Recognizing a mixed polar and nonpolar site on a Tox-MPTase4 protein

A surface that mixes exposed hydrocarbon with charged groups asks two things of a partner: it must cover the nonpolar patches, and it must compensate the polar groups that it strips of water. The site on this bacterial Tox-MPTase4 domain-containing protein posed that problem across helices, strands and loops. All structures and binding outcomes described here were computational predictions, and none were measured experimentally.

The target sequence was: MRSAVHKSIEFRDKLRAQKKGDGAFESGLGKFEGDPARDYYGSGKDSHPAEWQAIIDDLKANGVEIKYREGNLAYSPEKGRPGQMILDPDASYSALKHEYQHYLDDKANGHPGFSEYLKNQDFQAEMEINAYNKEIELANELELLKKMN

The starting binder, a 66-residue miniprotein, was: QYFFFFFLSRSNRLRFIRKVKRLLEDNGVDASGLDDDLDDFDDLMDAVRNSKNIDLADVMEIMAQL

In silico complex, binder last:
């Protein structure tokens, strides 16, 4: 399996290229092979317990409904209110930060509703680029790229 | 399965909407008043959130099959 950092860079770069092109976005882009960052530095509760809890506290304080389910991770936007998150309690901190970025972007957009994101693939692409950039930032901090050398 | 939000063609968006509507109806939620229209999709997702028998993971499974 390729590392989470390499995959995140690949997907971000594909999204940037497709955002500028005339072609349709690649179907299934962003669909996963699991949680590769977990393989490299474990669950986020173990590796970054205070940061993990701060994100959870912020989501709850702002009205995001969190449901825990092993093997699932997603943020689902809603119209006119903060959305909901389904959260693998054993997810990597990298994966949680990715979905947290979707919440932050959704909040900045004024919670326009899932339908508005479905209508606008460039908008979706920008949100995914932002989320992948957060994974890349974390990996640089943790020197994941040096371990891969 | 982890989902970061992923792209759907126009035909797959309609298939997604129809499958979510069917999921609601198969689980006892009347969705007959909601069209197969993107403008009604937010109401479909609200119905998923309010359902006792369905959650976001069921919607994620639909997206994975597209």
């Amino acid at each position: 399996m390729r590392s989470a950092v390499h995959k995140s860079i690949e997907f971000r770069d594909k999204l940037r290229a497709q955002k500028k092109g005339d072609g349709a976005f690649e179907s299934g882009l962003g669909k996963f092979e699991g949680d590769p960052a977990r393989d490299y530095y474990g669950s986020g509760k173990d590796s970054h317990p205070a940061e993990w809890q701060a994100i959870i506290d912020d989501l709850k304080a702002n009205g995001v409904e969190i449901k825990y389910r092993e093997g699932n991770l997603a943020y689902s936007p809603e119209k006119g209110r903060p959305g909901q998150m389904i959260l693998d309690p054993d997810a990597s901190y990298s994966a949680l930060k990715h979905e947290y970025q979707h919440y932050l972007d959704d909040k900045a957009n004024g919670h326009p509703g899932f339908s508005e994101y479905l209508k606008n693939q460039d908008f979706q692409a920008e949100m995914e680029i932002n989320a992948y950039n957060k994974e890349i930032e974390l990996a640089n901090e943790l020197e994941l790229l040096k371990k891969m050398n | 399965q982890y989902f970061f939000f992923f792209f759907l063609s126009r035909s797959n968006r309609l298939r997604f909407i129809r499958k979510v509507k069917r999921l609601l109806e198969d689980n006892g939620v009347d969705a007959s008043g909601l069209d197969d229209d993107l403008d009604d999709f937010d109401d479909l997702m609200d119905a998923v959130r309010n359902s006792k028998n369905i959650d976001l993971a069921d919607v994620m499974e639909i997206m994975a099959q597209l």

The binder approached with a phenylalanine-rich N-terminal loop and three helices. Each mutant was compared with its parent, the best design up to that point. Replaced positions belong to the binder, and the residues they contact belong to the target.

The first mutant combined F to M at position 41 with A to L at position 47, and ranked about level with the parent, which was retained. The F41 ring had rested on target F114 and L118, whereas methionine only grazed them and S115. Position 47 made no lasting contact in either form. Close aromatic packing at 41 appeared dispensable.

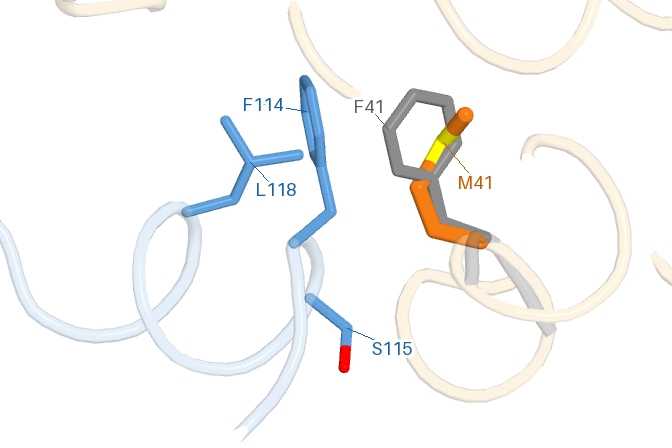
F to M at position 41 near F114, S115 and L118, with the old side chain gray, the new one orange and target residues blue. Throughout, dashed lines are the polar contacts of just the one model drawn; the discussion ignores those that don't recur across predictions.

Replacing F with L at position 6, L with E at 38, M with A at 45 and D with N at 55 was disfavored by the calculation. No reliable pose emerged. In the parent, F6 had lain against target G28, L38 against L118 and K119, and M45 against F114, while D55 paired with K67 and R69. Lost nonpolar cover and lost charge pairing were both plausible causes.

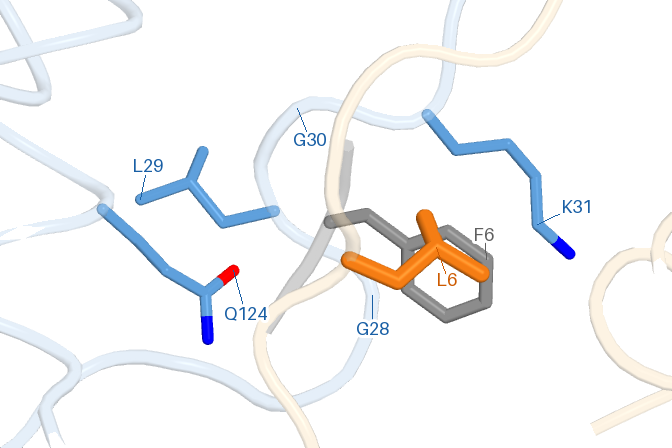
F to L at position 6, with target G28, L29, G30, K31 and Q124.

Y to G at position 2, together with R to F at position 49, ranked worse and left the binding pose uncertain. Y2 had packed among target F32, L73 and their neighbors and hydrogen-bonded to D35 and D88. R49, in the second helix, had formed salt bridges with E65 and E78. Neither new residue could supply those polar interactions, but the two losses could not be separated.

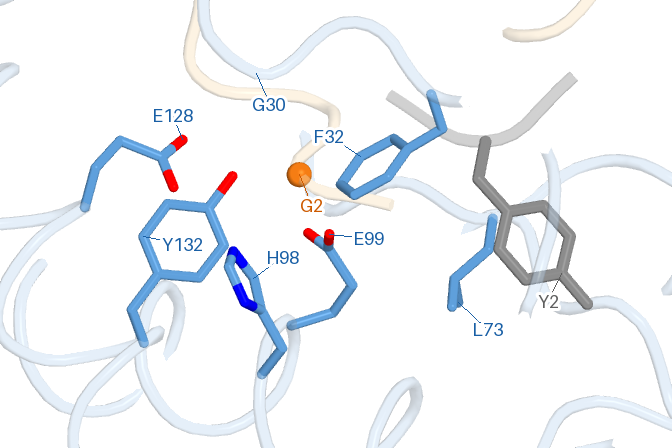
Y to G at position 2, overlaid on the parent's pose, with target F32, L73, H98 and E99.

Three replacements, R to K at position 13, F to M at 41 and A to R at 64, were predicted to strengthen binding. K13 preserved the hydrogen bond to the backbone of target L118 and also packed against that residue. M41 lay on F114, which binder F16 now reached too, while R64 only brushed K31. Better cover of F114 and L118 may have helped, although no single replacement could be credited. This mutant became the parent.

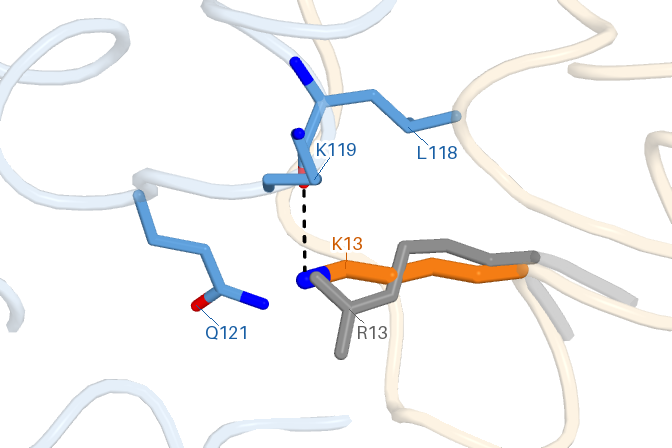
R to K at position 13, with target L118, K119 and Q121.

For Q to F at position 1, F to H at 3, D to S at 42 and N to S at 50, the predicted effect was negative. F1 lost a backbone hydrogen bond to target G71, H3 exchanged one with L73 for bonds to H98 and Y132, and S50 lost a faint contact with R81. S42 still hydrogen-bonded to F114 and S115 but no longer packed on K79 and G113. A neutral hydroxyl may have suited this backbone site less well than a carboxylate.

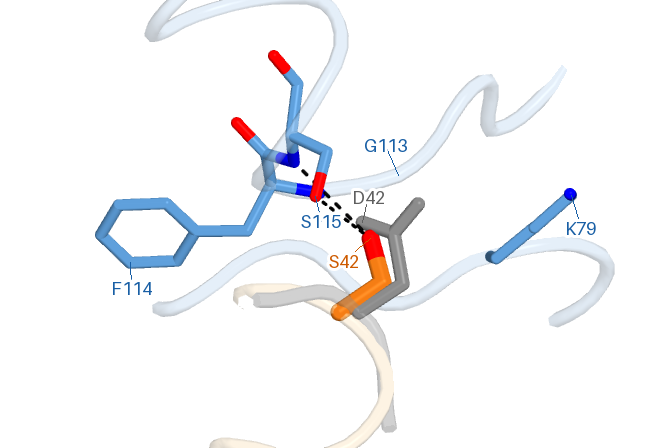
D to S at position 42, with target K79, G113, F114 and S115.

The mutant with R to V at position 49, I to V at 54 and A to G at 57 was predicted to impair binding. Arginine had bridged target E65 and E78 and donated hydrogen bonds to the backbone of G63, P82 and G83. Valine, short and uncharged, merely skimmed E78 and Q84. V54 drew away from K67, and G57 gave up packing on R69 and N72. The missing arginine was the likeliest cause.

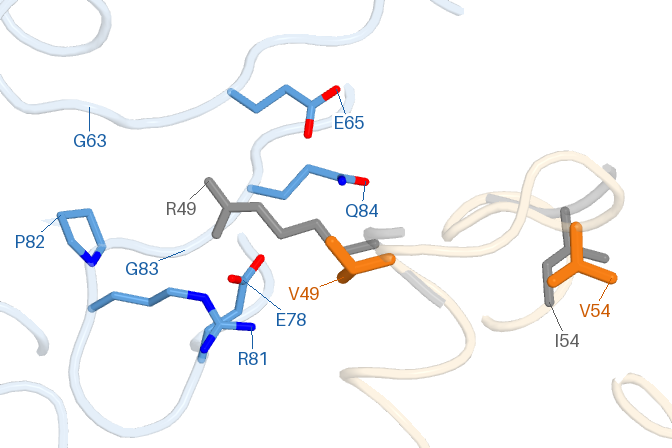
R to V at position 49 and I to V at 54, with target E65, E78, R81 and Q84.

Y to M at position 2 with F to D at position 6 left the ranking essentially unchanged, and the parent stood. Methionine lost the hydrogen bond to target D35 and made only glancing contacts. D6 stayed beside G30 and K31 and added hydrogen bonds to S27, G28, G30 and Q124. Either the two rings contributed little, or the new polar contacts offset their removal.

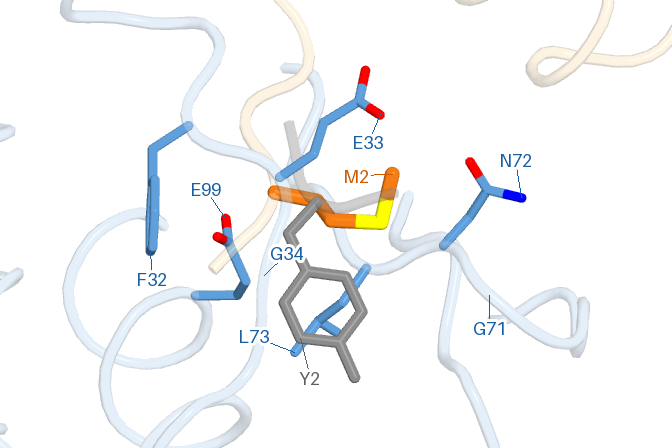
Y to M at position 2, with target F32, N72, L73 and E99.

The calculation disfavored F to Y at position 4 combined with D to N at position 55. The ring at 4 remained on target H98 but exchanged E128 for F32 and E99, with no hydrogen bond to reward its hydroxyl. Asparagine, close to aspartate in shape but neutral, lost the salt bridge to R69. Either change could have been responsible.

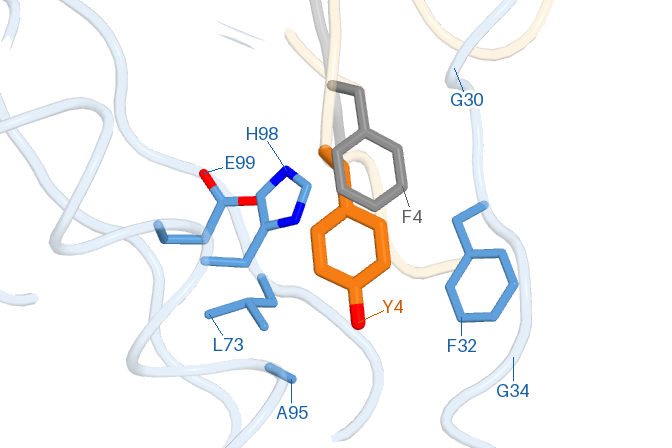
F to Y at position 4, with target F32, H98 and E99.

A mutant carrying Y to G at position 2, F to Y at 6, R to W at 49 and D to E at 55 ranked far worse. The pose shifted. G2 offered only a backbone hydrogen bond to target E99, and Y6 left G30 and K31 to graze Q124. E55 maintained the salt bridge to R69, but W49 retained only packing on Q84. A bulky indole was probably a poor substitute for a cation between two glutamates.

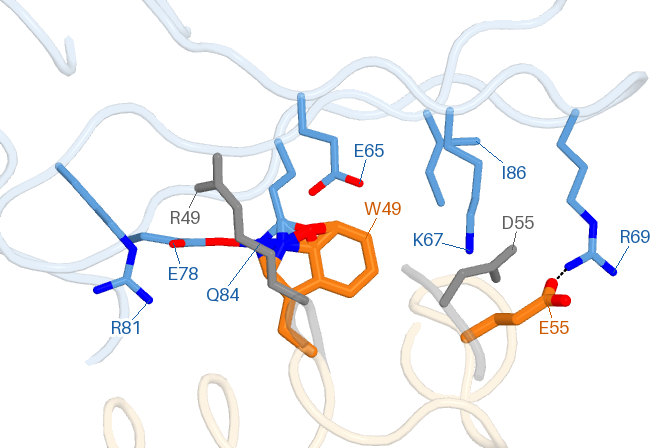
R to W at position 49 and D to E at 55, with target E65, R69, E78 and Q84.

L to V at position 8, L to A at 38 and R to F at 49 were together predicted to weaken binding greatly. The complex could not be placed with confidence. L8 had bonded to target Q121 through its backbone, which valine could in principle also do. Alanine would have covered less of L118 and K119, and phenylalanine could not pair with E65 or E78, so the second helix may have lost two supports at once.

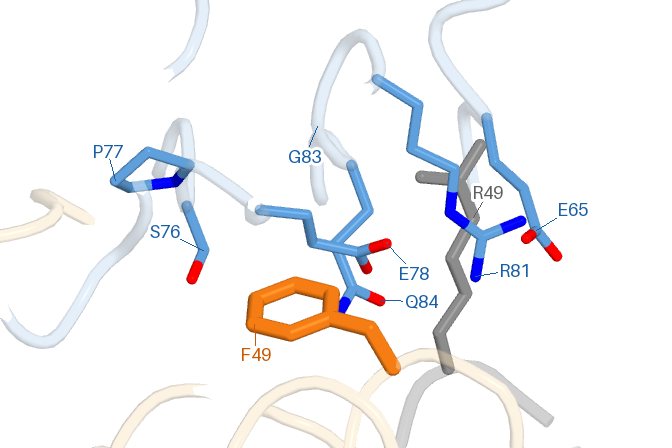
R to F at position 49, overlaid on the parent's pose, with target E65, E78, R81 and Q84.

With F to Y at position 6 and R to K at position 49, the predicted effect was neutral and the parent was kept. Y6 packed on target K31 and made a backbone hydrogen bond to Q124. Lysine lost E65 and the backbone bonds but preserved the salt bridge to E78. Set beside the uncharged replacements, this suggested that positive charge at 49 mattered more than arginine's full hydrogen-bond network.

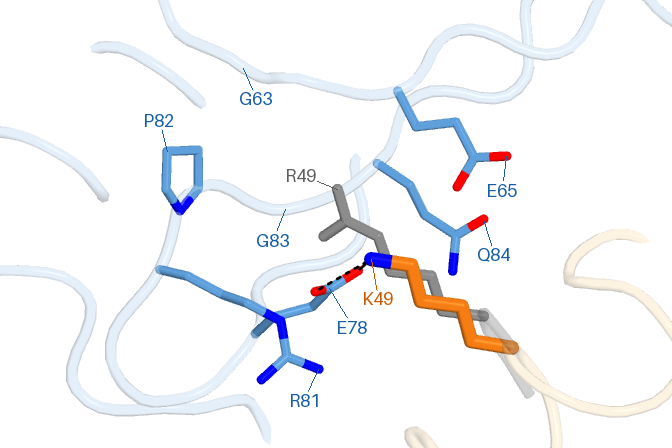
R to K at position 49, with target E65, E78 and R81.

Y to G at position 2 and R to F at position 49, now made in the current parent, again ranked worse. This time the contacts could be read. G2 kept only a backbone hydrogen bond, to target E99. F49 packed against E65, E78, R81 and Q84, much as arginine had, but formed no salt bridges. Filling the space was apparently insufficient when the carboxylates went unpaired.

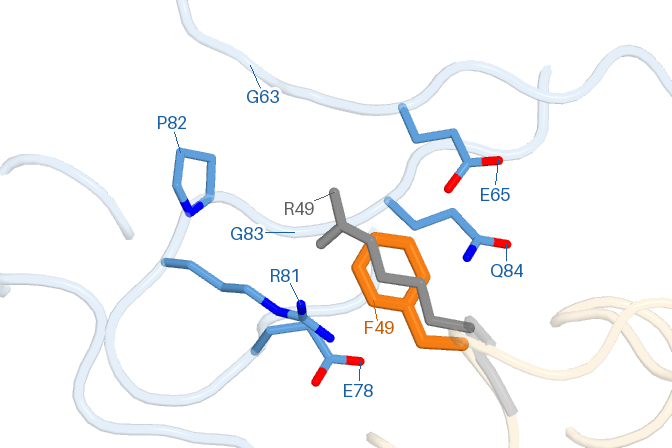
R to F at position 49, with target E65, E78, R81 and Q84.

The single replacement of F to S at position 7 was neither favored nor disfavored, and was not carried forward. The ring had packed among target L15, Q18, L29, Q121 and A125. Serine instead touched F25, hydrogen-bonded to Q18 and paired its backbone with G28 and L29. The loop seemed able to trade nonpolar burial for polar contacts at little cost.

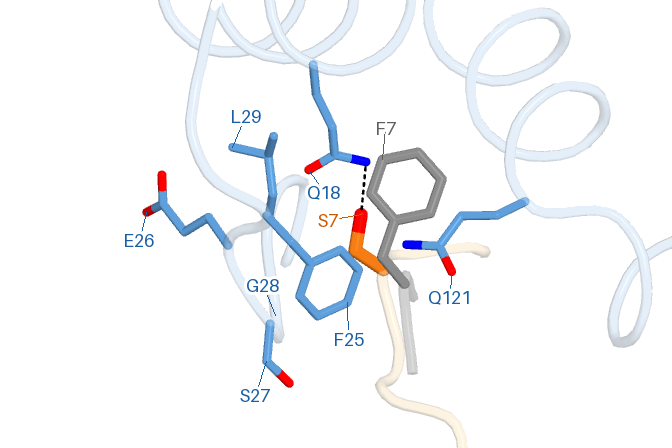
F to S at position 7, with target Q18, F25, G28 and L29.

Pairing F to Y at position 4 with R to L at position 49 was predicted to impair binding. Y4 again sat against target F32, H98 and E99. Leucine packed on E78 and Q84 without any of arginine's polar bonds. The result fitted a need for charge at 49, although the tyrosine may have shared the cost.

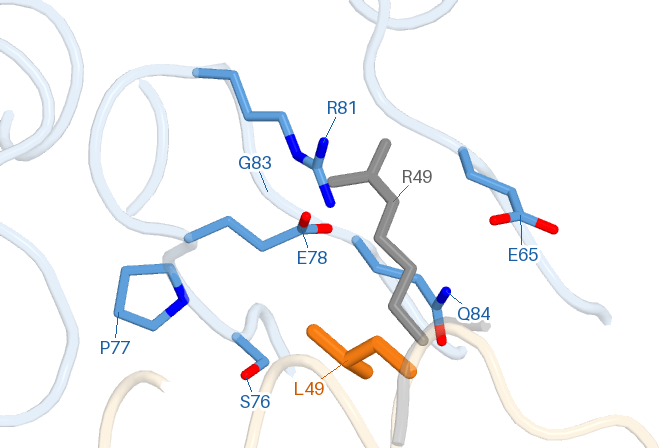
R to L at position 49, with target E65, E78 and Q84.

Y to G at position 2, F to N at 5, L to N at 8 and A to T at 57 were jointly favored by the calculation. G2 abandoned the tyrosine's contacts, and binder Q1 gained backbone hydrogen bonds to target H98 and H102. N5 left P77 and M127 to bond with G30 and Q124. N8 kept its backbone bond to Q121 and added a hydrogen bond to S27, while T57 still lay on R69 and N72. A less crowded, more polar loop may have settled into a better arrangement. All four replacements entered the parent, and the tolerance of G2 pointed to position 49 as the likelier liability in earlier mutants that changed both.

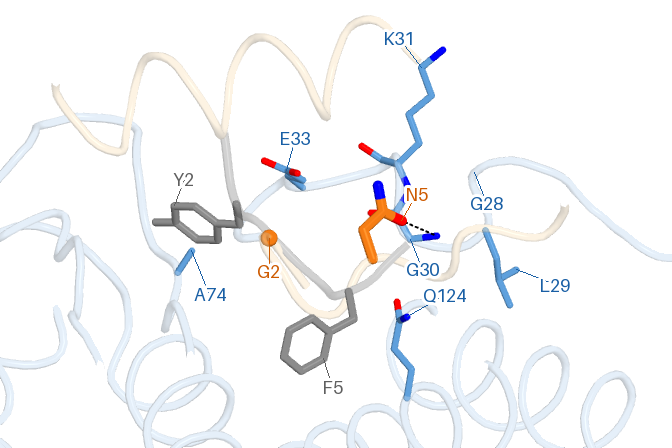
F to N at position 5 and Y to G at 2, with target G30, K31, A74 and Q124.

I to V at position 17, made alone, was predicted to improve binding, and this mutant became the parent. Isoleucine in the first helix had packed on target L118. Valine, one carbon smaller, hardly reached it, and binder Q1 also lost its packing on H98. The contacts did not explain the gain.

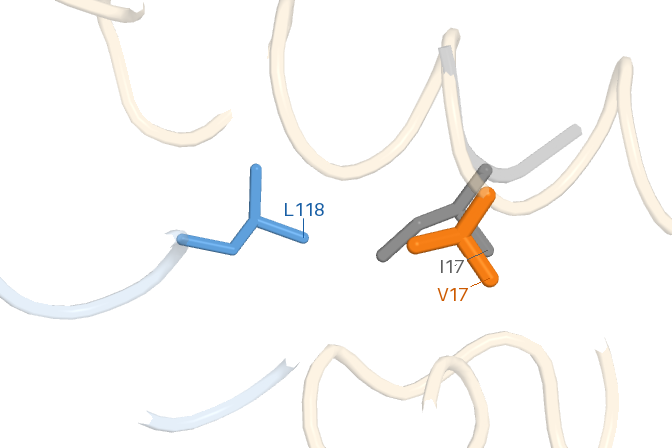
I to V at position 17, with target L118.

The predicted effect of F to Q at position 3, F to H at 6 and D to Y at 42 was strongly negative. No dependable pose was found. In this parent F3 had packed on target A74, S76 and F114, and F6 on L118 and Q124. D42 had hydrogen-bonded to the backbone of F114 and S115, where a large neutral ring would probably have fitted poorly. The more polar loop residues could also have contributed.

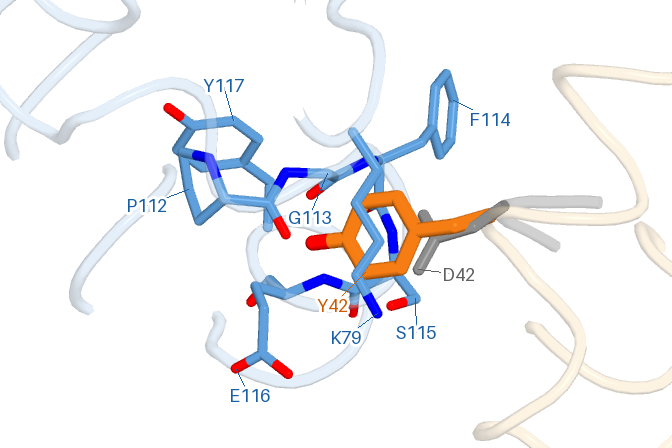
D to Y at position 42, overlaid on the parent's pose, with target K79, G113, F114 and S115.

Q to L at position 1, D to T at 46 and L to F at 56 ranked on a par with the parent, which stayed. L1 lost backbone hydrogen bonds to target H98 and E128. T46 gave up a salt bridge with R81 but turned a like-charge approach to E78 into a hydrogen bond. F56 reached A74, S76 and F114 just as binder F3 lost them, suggesting that one ring had simply displaced another.

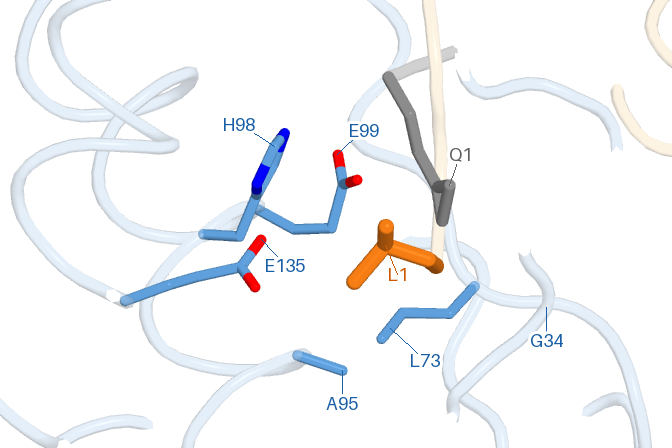
Q to L at position 1, with the parent overlaid on the new pose, near target L73, H98 and E99.

F to Y at position 4 with D to M at position 58 ranked better and was adopted. Unlike in the earlier Y4 mutants, the ring now lay among target P77, H102, Y117 and M127, as the parent's F4 did. It added packing and a backbone hydrogen bond to Q124, and binder F6 paired its backbone with G28. Position 58 had no lasting target contact before or after. Tyrosine may have suited this different setting, but its share of the gain was not isolated.

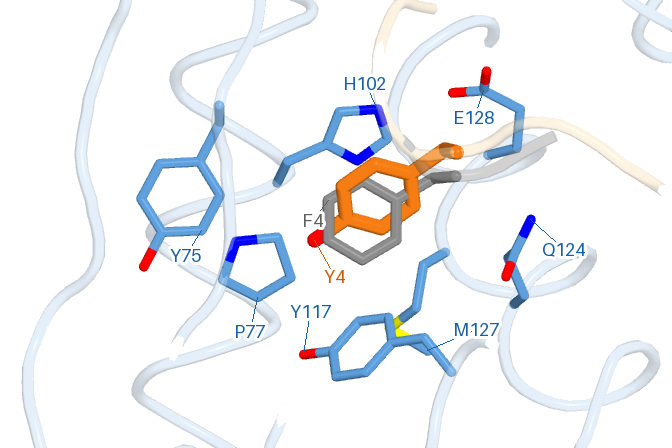
F to Y at position 4, with target P77, H102, Y117, Q124 and M127.

That mutant was the best design overall, ranking far better than the start with a confidently predicted interface. Its sequence was: QGFYNFFNSRSNKLRFVRKVKRLLEDNGVDASGLDDDLDDMDDLMDAVRNSKNIDLTMVMEIMRQL

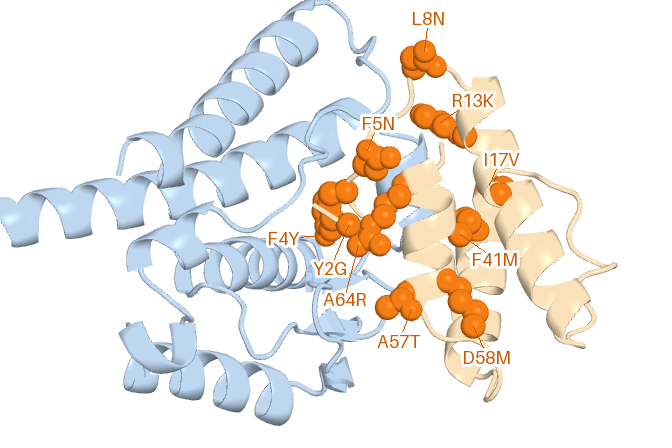
The final complex, with the target pale blue, the binder pale orange and side chains that differ from the start as orange spheres.

The predictions favored a binder with a cation at position 49, facing target E65 and E78; lysine served about as well as arginine, whereas every mutant with a nonpolar residue there ranked worse. They also favored keeping aspartate at 42 against the backbone of F114 and S115, and an acid at 55 beside R69, although these positions were never changed alone. Target F114, L118 and K119 were covered by the binder's K13, F16, L38, M41 and M45, and mutants that shortened L38 or made it acidic were disfavored.

In the N-terminal loop, the best model placed aromatic rings at 3, 4 and 6, against target A74, Y117 and F25 respectively, with glycine at 2 and asparagine at 5 and 8. The calculations thus favored a few well-seated rings among small or polar neighbors, and argued against exchanging the charged anchors for hydrophobic bulk.